# Designing a nanobody against a Helicobacter felis SH3 domain-containing protein

Target, the SH3 domain-containing protein of Helicobacter felis (possibly one domain of it): QTPPPPAPPSTPPTPTAPAPQPVVTPQIKPIKPETPKFKTYIVVVNVLNVRALPNIHARVTQQLMHAQKVQVLEIKDGWGRTKRGWVFLDFLERVP

Starting nanobody, numbered sequentially along the chain: QVQLVESGGGSVQAGGSLRLSCAASGRTFSIYVMAWFRQAPGKERENVAVISLRRGRAYYAESVKGRFTISRDNAKNTVYLQMNSLKPEDTAVYYCAAVGAYDGDGNDFDNPHYWGQGTQVTVSS

Predicted starting complex, target first:
């Protein structure tokens, strides 16, 4: 059960005969369906703090403004985790 | 426009209890949370407890967990802070605060727009 050797760089230069533009666009899936994996919320207070941790004394790292939309990736004890940090969920409303 | 009026402050010996009340009036239907802050002499004001009026969930500073309980009576538009096992370090002016909807000047609970005038709590050794 030895680990395999490190793979060689597999970024191909896979010589791609047809349809050059091999470096044109990364092969990324198209725009995702309209059913997002994460829930979108909108800020309903004037200023909403984004915090480093989900607690009332956590350091504020940035602020979101009224009507700004944000994706909530996880909910914990009334706090929503976003890519920017934690926000108090009561100051958000879910966008259908 | 929301007005907040605190009551229940006073002097007690260490180990004692006090219950603070904060009555809200005005456009209270738009309030999302109410909070208690305190400010001891020479210190910055600090948030000690928050309650969601929509969900009833309560949040506490570490320094008061297990000793303080915030609660609400929505029929009276009043929140309470039950303070047990009081220590001299709890001596401060306690302020009620509220955060509401955008058209009610709502900010996050670190900078609430609505404040009461404060009530003194003094805990002697």
């Amino acid at each position: 059960q030895t680990p395999p050797p490190p793979a060689p760089p597999s970024t191909p230069p896979t010589p791609t005969a047809p349809a050059p533009q091999p470096v044109v666009t990364p092969q990324i899936k198209p725009i995702k369906p309209e059913t997002p994996k994460f829930k979108t919320y909108i800020v309903v207070v004037n200023v909403l703090n984004v915090r480093a941790l989900p607690n009332i004394h956590a350091r504020v790292t940035q602020q979101l403004m009224h009507a700004q939309k944000v994706q909530v990736l996880e909910i914990k004890d009334g706090w929503g985790r976003t890519k920017r940090g934690w926000v108090f969920l009561d100051f958000l409303e879910r966008v259908p | 426009q929301v007005q907040l009026v605190e009551s229940g402050g006073g002097s007690v010996q260490a180990g004692g209890s006090l219950r603070l009340s904060c009555a809200a009036s005005g456009r209270t239907f738009s309030i999302y949370v109410m909070a208690w802050f305190r400010q001891a002499p020479g210190k910055e004001r600090e948030n000690v407890a928050v309650i969601s009026l929509r969900r009833g969930r309560a949040y506490y500073a570490e320094s008061v967990k297990g000793r303080f309980t915030i609660s609400r009576d929505n029929a009276k538009n009043t929140v309470y802070l039950q303070m047990n096992s009081l220590k001299p370090e709890d001596t401060a002016v306690y302020y009620c605060a509220a955060v509401g909807a955008y058209d009610g000047d709502g900010n996050d609970f670190d900078n609430p727009h609505y404040w009461g005038q404060g009530t003194q709590v003094t805990v002697s050794s």

Every structure and binding effect described here is predicted by computation, not measured.

## CDR1 and the CDR3 loop

Round 1 makes the replacements Tyr32Leu/Asp105Arg/Asn107Ser/His113Asp in the binder. Tyr32, in CDR1, rests on target Val44, Val45 and Phe91. In CDR3, Asn107 grazes target Asn46 and Val47, while Asp105 and His113 have no lasting contact.

The variant comes out ahead in the prediction and becomes the parent, the design on which further replacements are made. Leu32 keeps only Phe91, Ser107 settles against Val47, Arg105 brushes Asn46, and Asp113 stays free. A closer fit at Val47 may help, but no single replacement can take the credit.

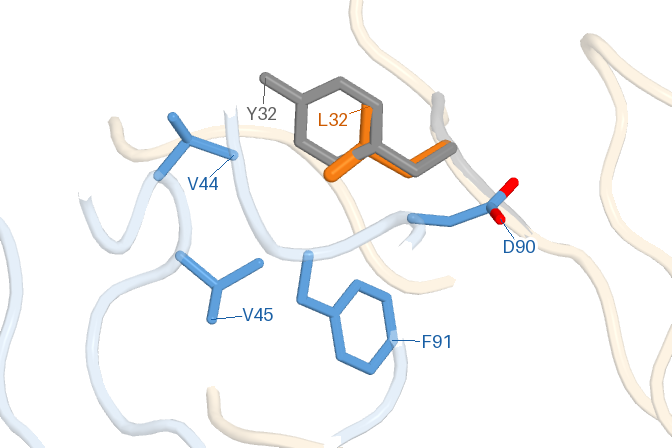
Tyr32Leu near target Val44, Val45, Asp90 and Phe91, with the old binder overlaid on the new pose, the old side chain gray, the new one orange and target residues blue. Each close-up shows one of several predicted models, with close polar atoms joined by dashes; the description keeps to bonds found in a majority of the models.

## The CDR2 face and its CDR3 neighbors

Round 2 tries Ser52Thr/Tyr59Ile/Asn111Gly/Pro112Val. In CDR2, Ser52 hydrogen-bonds to target Asp90, and Tyr59 covers target Ile56, Trp79 and Phe88 while bonding to the backbone of Asp77. In CDR3, Asn111 lies against target Ser10, and Pro112 has no partner.

By the model, this variant is far less likely to bind, and it is dropped. Thr52 touches Phe88 and Asp90 without the hydrogen bond, Ile59 reaches only Phe88, and positions 111 and 112 hold nothing. Weakening both CDR2 anchors is a plausible cause.

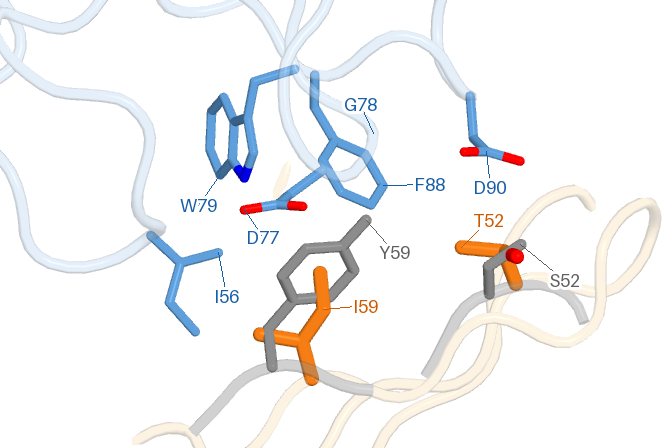
Tyr59Ile and Ser52Thr with target Ile56, Asp77, Trp79, Phe88 and Asp90.

Round 3 combines Tyr59Phe/Val99Thr/Tyr102Trp/Ser107Thr. Besides Tyr59, this alters CDR3, where Val99 meets target Phe91, Ser107 meets Val47, and Tyr102 lies on His66 while bonding backbone to backbone with Val44.

The combination falls behind in the prediction, so the parent stays. Phe59 keeps the hydrophobic contacts but cannot bond to Asp77, and the other new residues retain their partners. The lost hydroxyl or the polar threonine beside Phe91 could be responsible; this round cannot say which, if either.

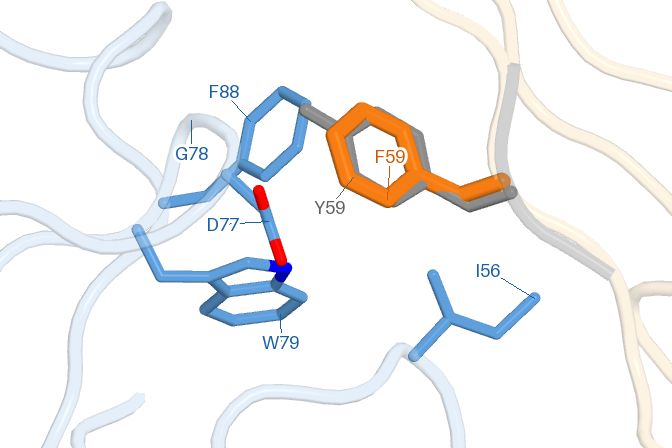
Tyr59Phe with target Ile56, Asp77, Trp79 and Phe88.

## CDR3 along target residues 46 to 51

Round 4 makes only Asp110Lys. The binder's aspartate hydrogen-bonds to target Asn49 and forms a salt bridge with Arg51.

The replacement is predicted to be very harmful and is rejected. Lys110 finds no stable partner, and binder Val50 and Tyr59 lose their hold on target Ile56 and Trp79, respectively. A positive charge beside Arg51 probably turns attraction into repulsion, unsettling the neighboring surface too.

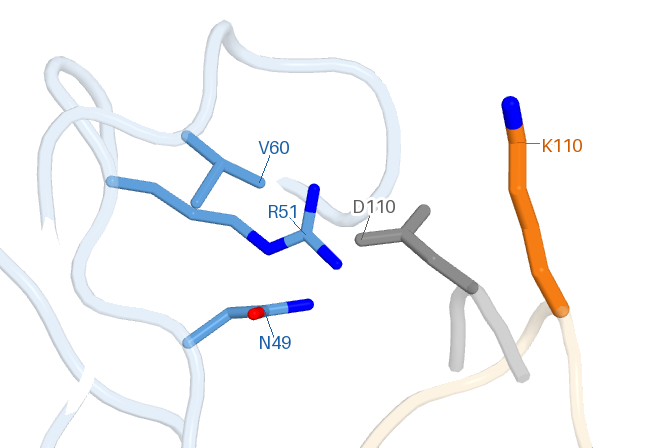
Asp110Lys with target Asn49, Arg51 and Val60.

Round 5 tests Arg105Ile, where the binder's arginine only skims target Asn46.

The change is predicted to be harmless but brings no gain, so Arg105 remains. Isoleucine skims Asn46 in the same way, suggesting that this side chain contributes little.

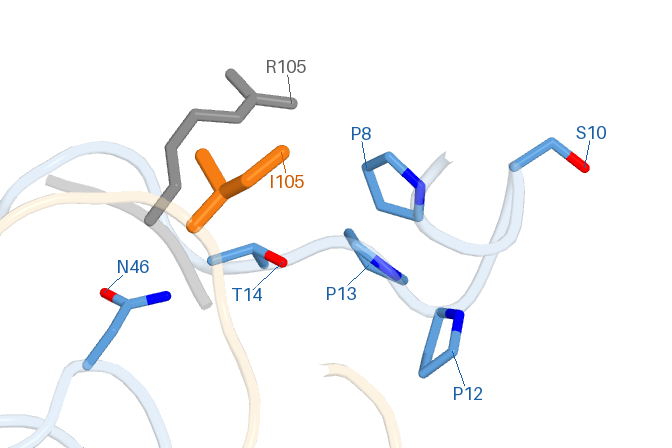
Arg105Ile with target Asn46 and nearby Pro8, Ser10, Pro12, Pro13 and Thr14.

## Around target Asp77, Phe88 and Asp90

Round 6 introduces Tyr59Arg, exchanging the binder ring that covers target Ile56, Trp79 and Phe88.

The model finds this variant less likely to bind, and it is set aside. Arg59 touches Asp77 and keeps the bond to its backbone, but leaves all the hydrophobic partners. That bond alone appears insufficient.

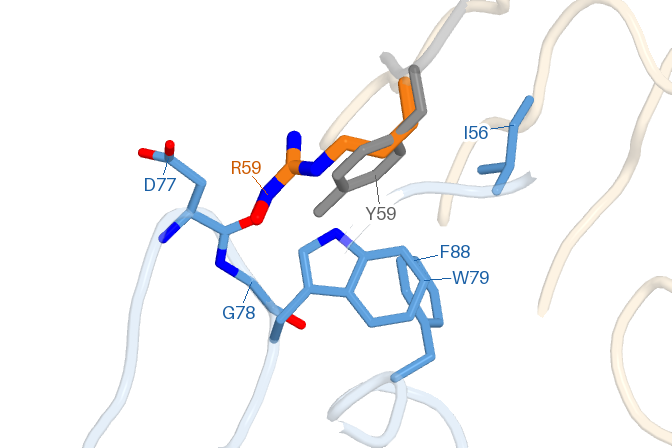
Tyr59Arg with target Ile56, Asp77, Trp79 and Phe88.

In round 7, Ser52Arg replaces the small binder residue that hydrogen-bonds to target Asp90.

The variant lands far behind in the prediction and is discarded. Arg52 does form a salt bridge with Asp90 and touches Phe88, but binder Tyr59 loses target Trp79. The long side chain probably crowds the site, at a cost the charge pair cannot repay.

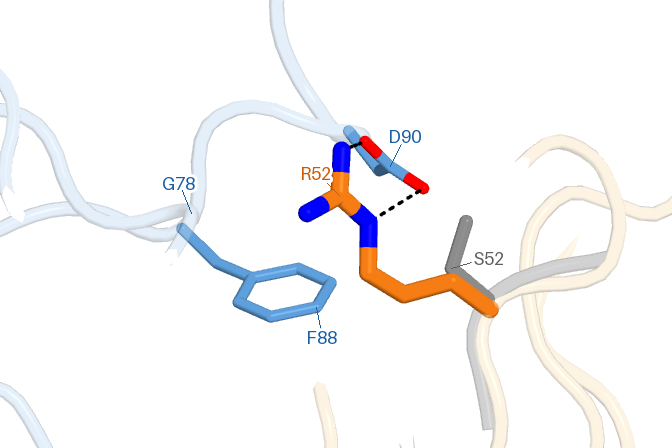
Ser52Arg with target Gly78, Phe88 and Asp90.

Round 8 tries Tyr59Lys, again removing the binder's ring from target Ile56, Trp79 and Phe88 and its hydroxyl from Asp77.

Predicted binding is about level, and the parent keeps tyrosine. Lys59 loses Trp79 but lies along Ile56 and Phe88, bonds to the Asp77 backbone and adds a salt bridge with that residue. Unlike arginine, it preserves part of the hydrophobic cover, which may explain the difference.

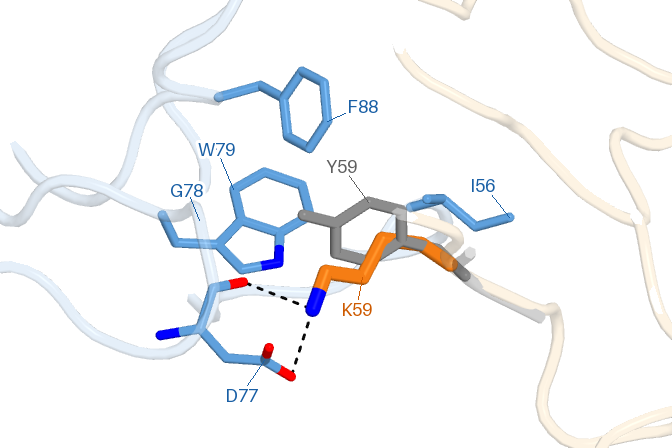
Tyr59Lys with target Ile56, Asp77, Trp79 and Phe88.

Round 9 brings together Tyr59Trp/Val99Thr/Gly100Tyr/Ala101Ile. The binder's Tyr59 sits on its hydrophobic patch and Val99 on target Phe91, while Gly100 and Ala101 lightly touch target Val45 and Val44, respectively.

Together the replacements are predicted to be harmful, and none is kept. Trp59 preserves tyrosine's contacts and adds Gly78, Thr99 stays on Phe91, and the bulkier residues at 100 and 101 gain no firmer grip. Binder Ser107 slips off target Val47. Val99Thr is shared with round 3, which makes it a suspect, though an unproven one.

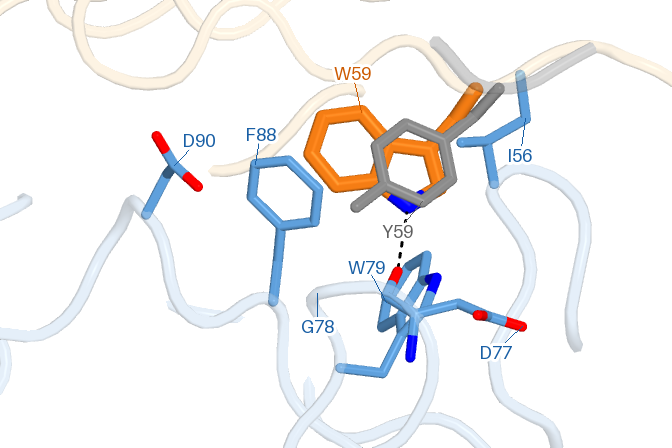
Tyr59Trp with target Ile56, Asp77, Gly78, Trp79, Phe88 and Asp90.

Round 10 makes Ser52Met, removing the binder hydroxyl that bonds to target Asp90.

Binding becomes much less likely by the model, so serine stays. Met52 merely leans on Asp90, and binder Val33 and Tyr59 lose target Phe88 and Ile56, respectively. Taken with the threonine and arginine variants, this suggests a site with room only for a small hydrogen-bonding side chain.

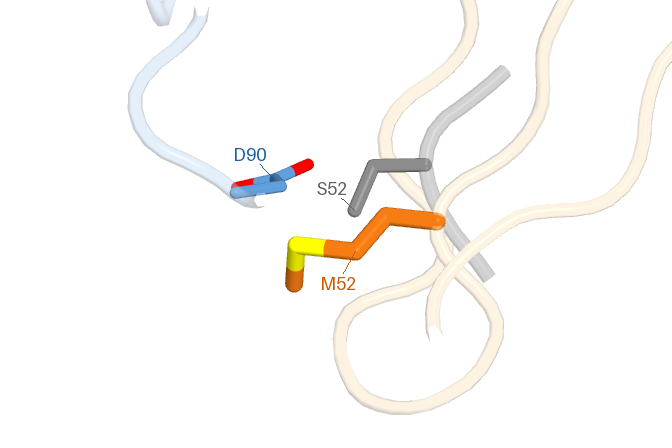
Ser52Met beside target Asp90.

## Across CDR3 and CDR1

Round 11 applies Gly100Asp/Asp110Tyr/Asn111Gly/Pro112Glu. In the parent, Gly100 grazes target Val45, Asp110 engages Asn49 and Arg51, Asn111 touches Ser10, and Pro112 is free.

The prediction puts this variant far behind, and it goes no further. Tyr110 only brushes target Pro8 and Pro9, the other new residues make no lasting contact, and binder Phe109 loses target Phe91. Removing Asp110 is a likely contributor, given round 4, although the other replacements may add to the damage.

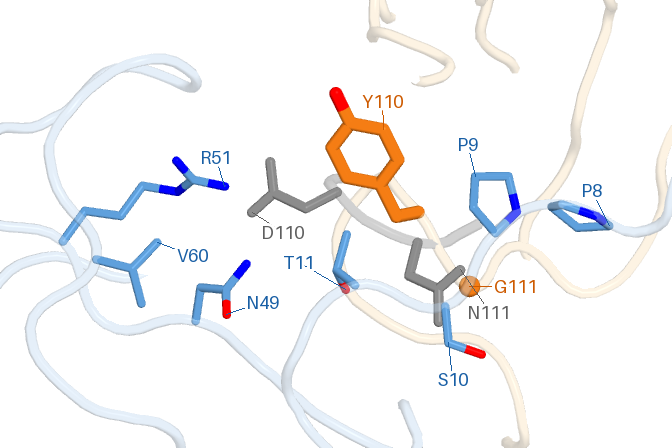
Asp110Tyr and Asn111Gly with target Pro8, Pro9, Ser10, Asn49 and Arg51.

Round 12 tests Leu32Arg/Arg105Gly/Ser107Asn/Asp113His. The binder's Leu32 rests on target Phe91, Arg105 skims Asn46, Ser107 lies on Val47, and Asp113 has no partner.

The prediction hardly moves, and the parent is retained. Arg32 keeps Phe91, bonds to the backbones of target Asp90 and Leu92, and forms a salt bridge with Glu93. Asn107 still meets Val47, while positions 105 and 113 are free. Binder Tyr59 and Tyr102 lose target Trp79 and His66, respectively, perhaps offsetting the new bonds.

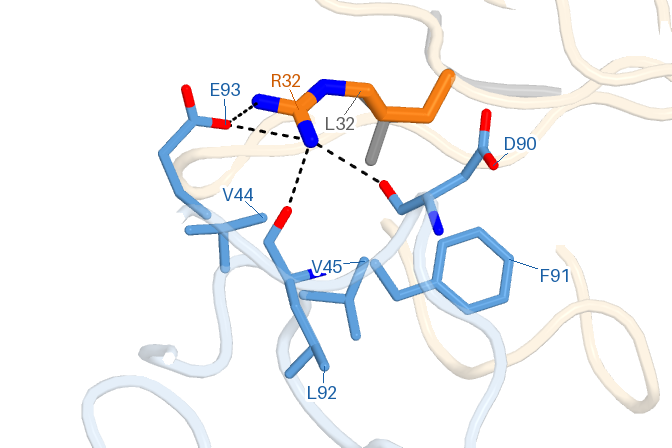
Leu32Arg with target Val44, Val45, Asp90, Phe91, Leu92 and Glu93.

Round 13 makes Gly100Val alone, at a CDR3 position in faint contact with target Val45.

This replacement is predicted to be helpful, and the variant becomes the new parent. Val100 only grazes Val44 and Val45, but the backbone of binder Gly106 gains a hydrogen bond to target Asn46. Direct contact explains little here; exchanging flexible glycine for β-branched valine may steady the loop.

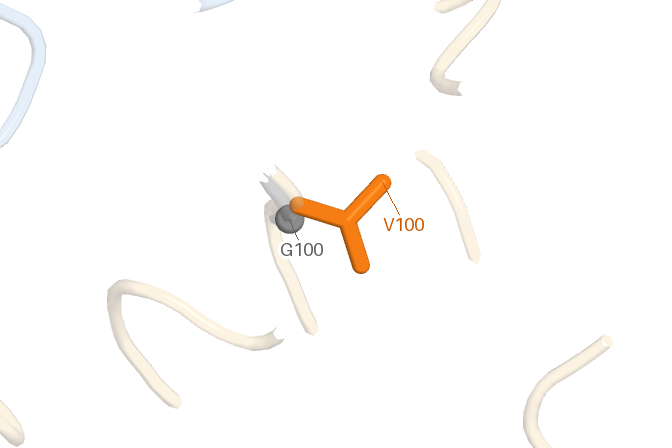
Gly100Val, with no target residue near enough to be drawn.

## Polar groups in CDR2

Round 14 isolates Tyr59Phe, removing the binder hydroxyl that bonds to the backbone of target Asp77.

The variant is about as likely to bind as the parent, by the model, and is not adopted. Phe59 still covers Ile56, Trp79 and Phe88. The hydroxyl thus seems dispensable, at least in this parent, which shifts suspicion in round 3 toward the CDR3 replacements.

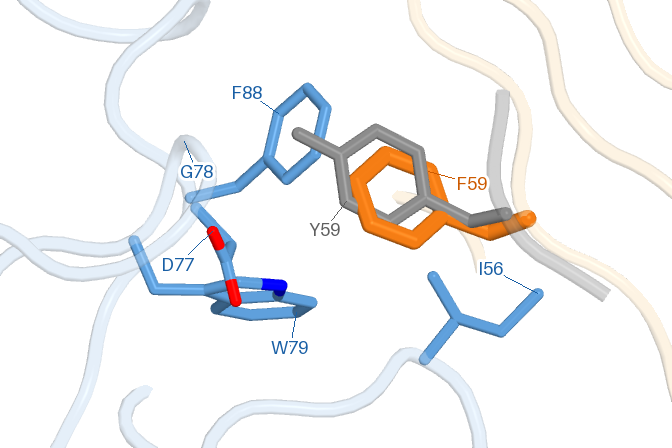
Tyr59Phe alone, with target Ile56, Asp77, Trp79 and Phe88.

Round 15 combines Leu53Trp/Arg55Asn/Val100Ala/Gly104Val. In CDR2, Leu53 has no stable contact and Arg55 forms a salt bridge with target Asp90. In CDR3, Val100 grazes target Val44 and Val45, and Gly104 grazes Asn46.

The set comes out behind in the prediction and is dropped. Asn55 loses the salt bridge, Trp53 just reaches Asp90, and Ala100 and Val104 keep their faint contacts. The backbones of binder Arg105 and Gly106 no longer bond to target Asn46, so a disturbed CDR3 is one possible cause.

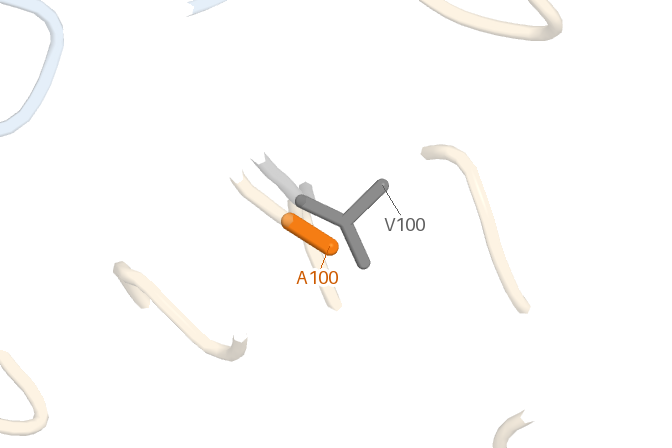
Val100Ala, with no target residue close enough to show.

Round 16 makes Arg55Ser, changing only the binder residue that forms that salt bridge with target Asp90.

The replacement is predicted to be harmless, without benefit, and Arg55 stays. Ser55 makes only slight contact with Asp90, so the salt bridge appears optional and is unlikely by itself to explain round 15.

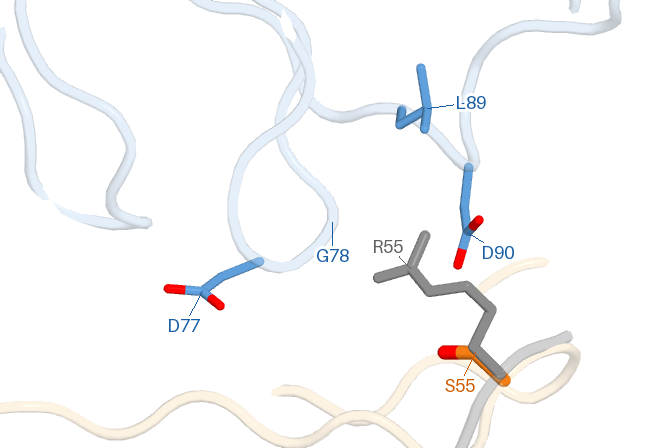
Arg55Ser with target Asp77, Gly78, Leu89 and Asp90.

## What the target wants from a binder

The best design is the parent from round 13, carrying Tyr32Leu/Gly100Val/Asp105Arg/Asn107Ser/His113Asp. It comes out far ahead of the starting nanobody in the prediction, with a confidently modelled interface.

Its sequence: QVQLVESGGGSVQAGGSLRLSCAASGRTFSILVMAWFRQAPGKERENVAVISLRRGRAYYAESVKGRFTISRDNAKNTVYLQMNSLKPEDTAVYYCAAVVAYDGRGSDFDNPDYWGQGTQVTVSS

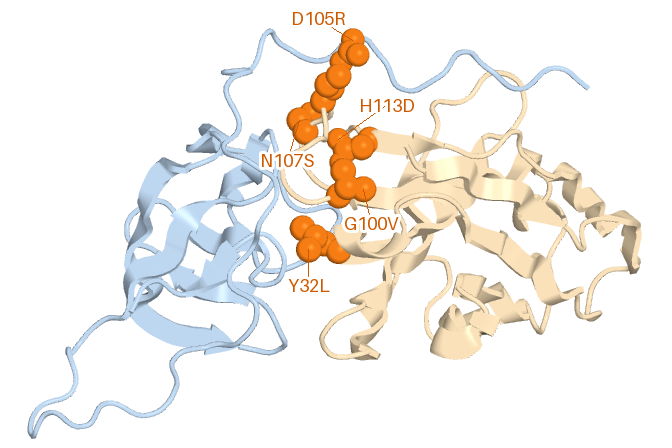
The whole final complex, with the target pale blue, the binder pale orange and side chains that differ from the start as orange spheres.

The predictions favor hydrophobic cover for target Ile56, Trp79, Phe88 and Phe91, supplied by binder positions 32, 33, 50, 59, 99 and 109. At 59, tyrosine, phenylalanine or a lysine that keeps part of this cover will serve.

They also favor a small serine at 52 facing target Asp90, and aspartate at 110 facing Asn49 and Arg51. Binder Asp108 engages Arg51 as well, though neither it nor Phe109 is varied here. Valine is preferred to glycine at 100, possibly because it helps hold CDR3 against target residues 44 to 47. Positions 55 and 105 appear tolerant.

The changes to avoid are a larger side chain at 52, loss of the acid at 110, and a residue at 59 that abandons the hydrophobic patch. An added salt bridge does not reliably improve predicted binding when it costs existing hydrophobic contacts.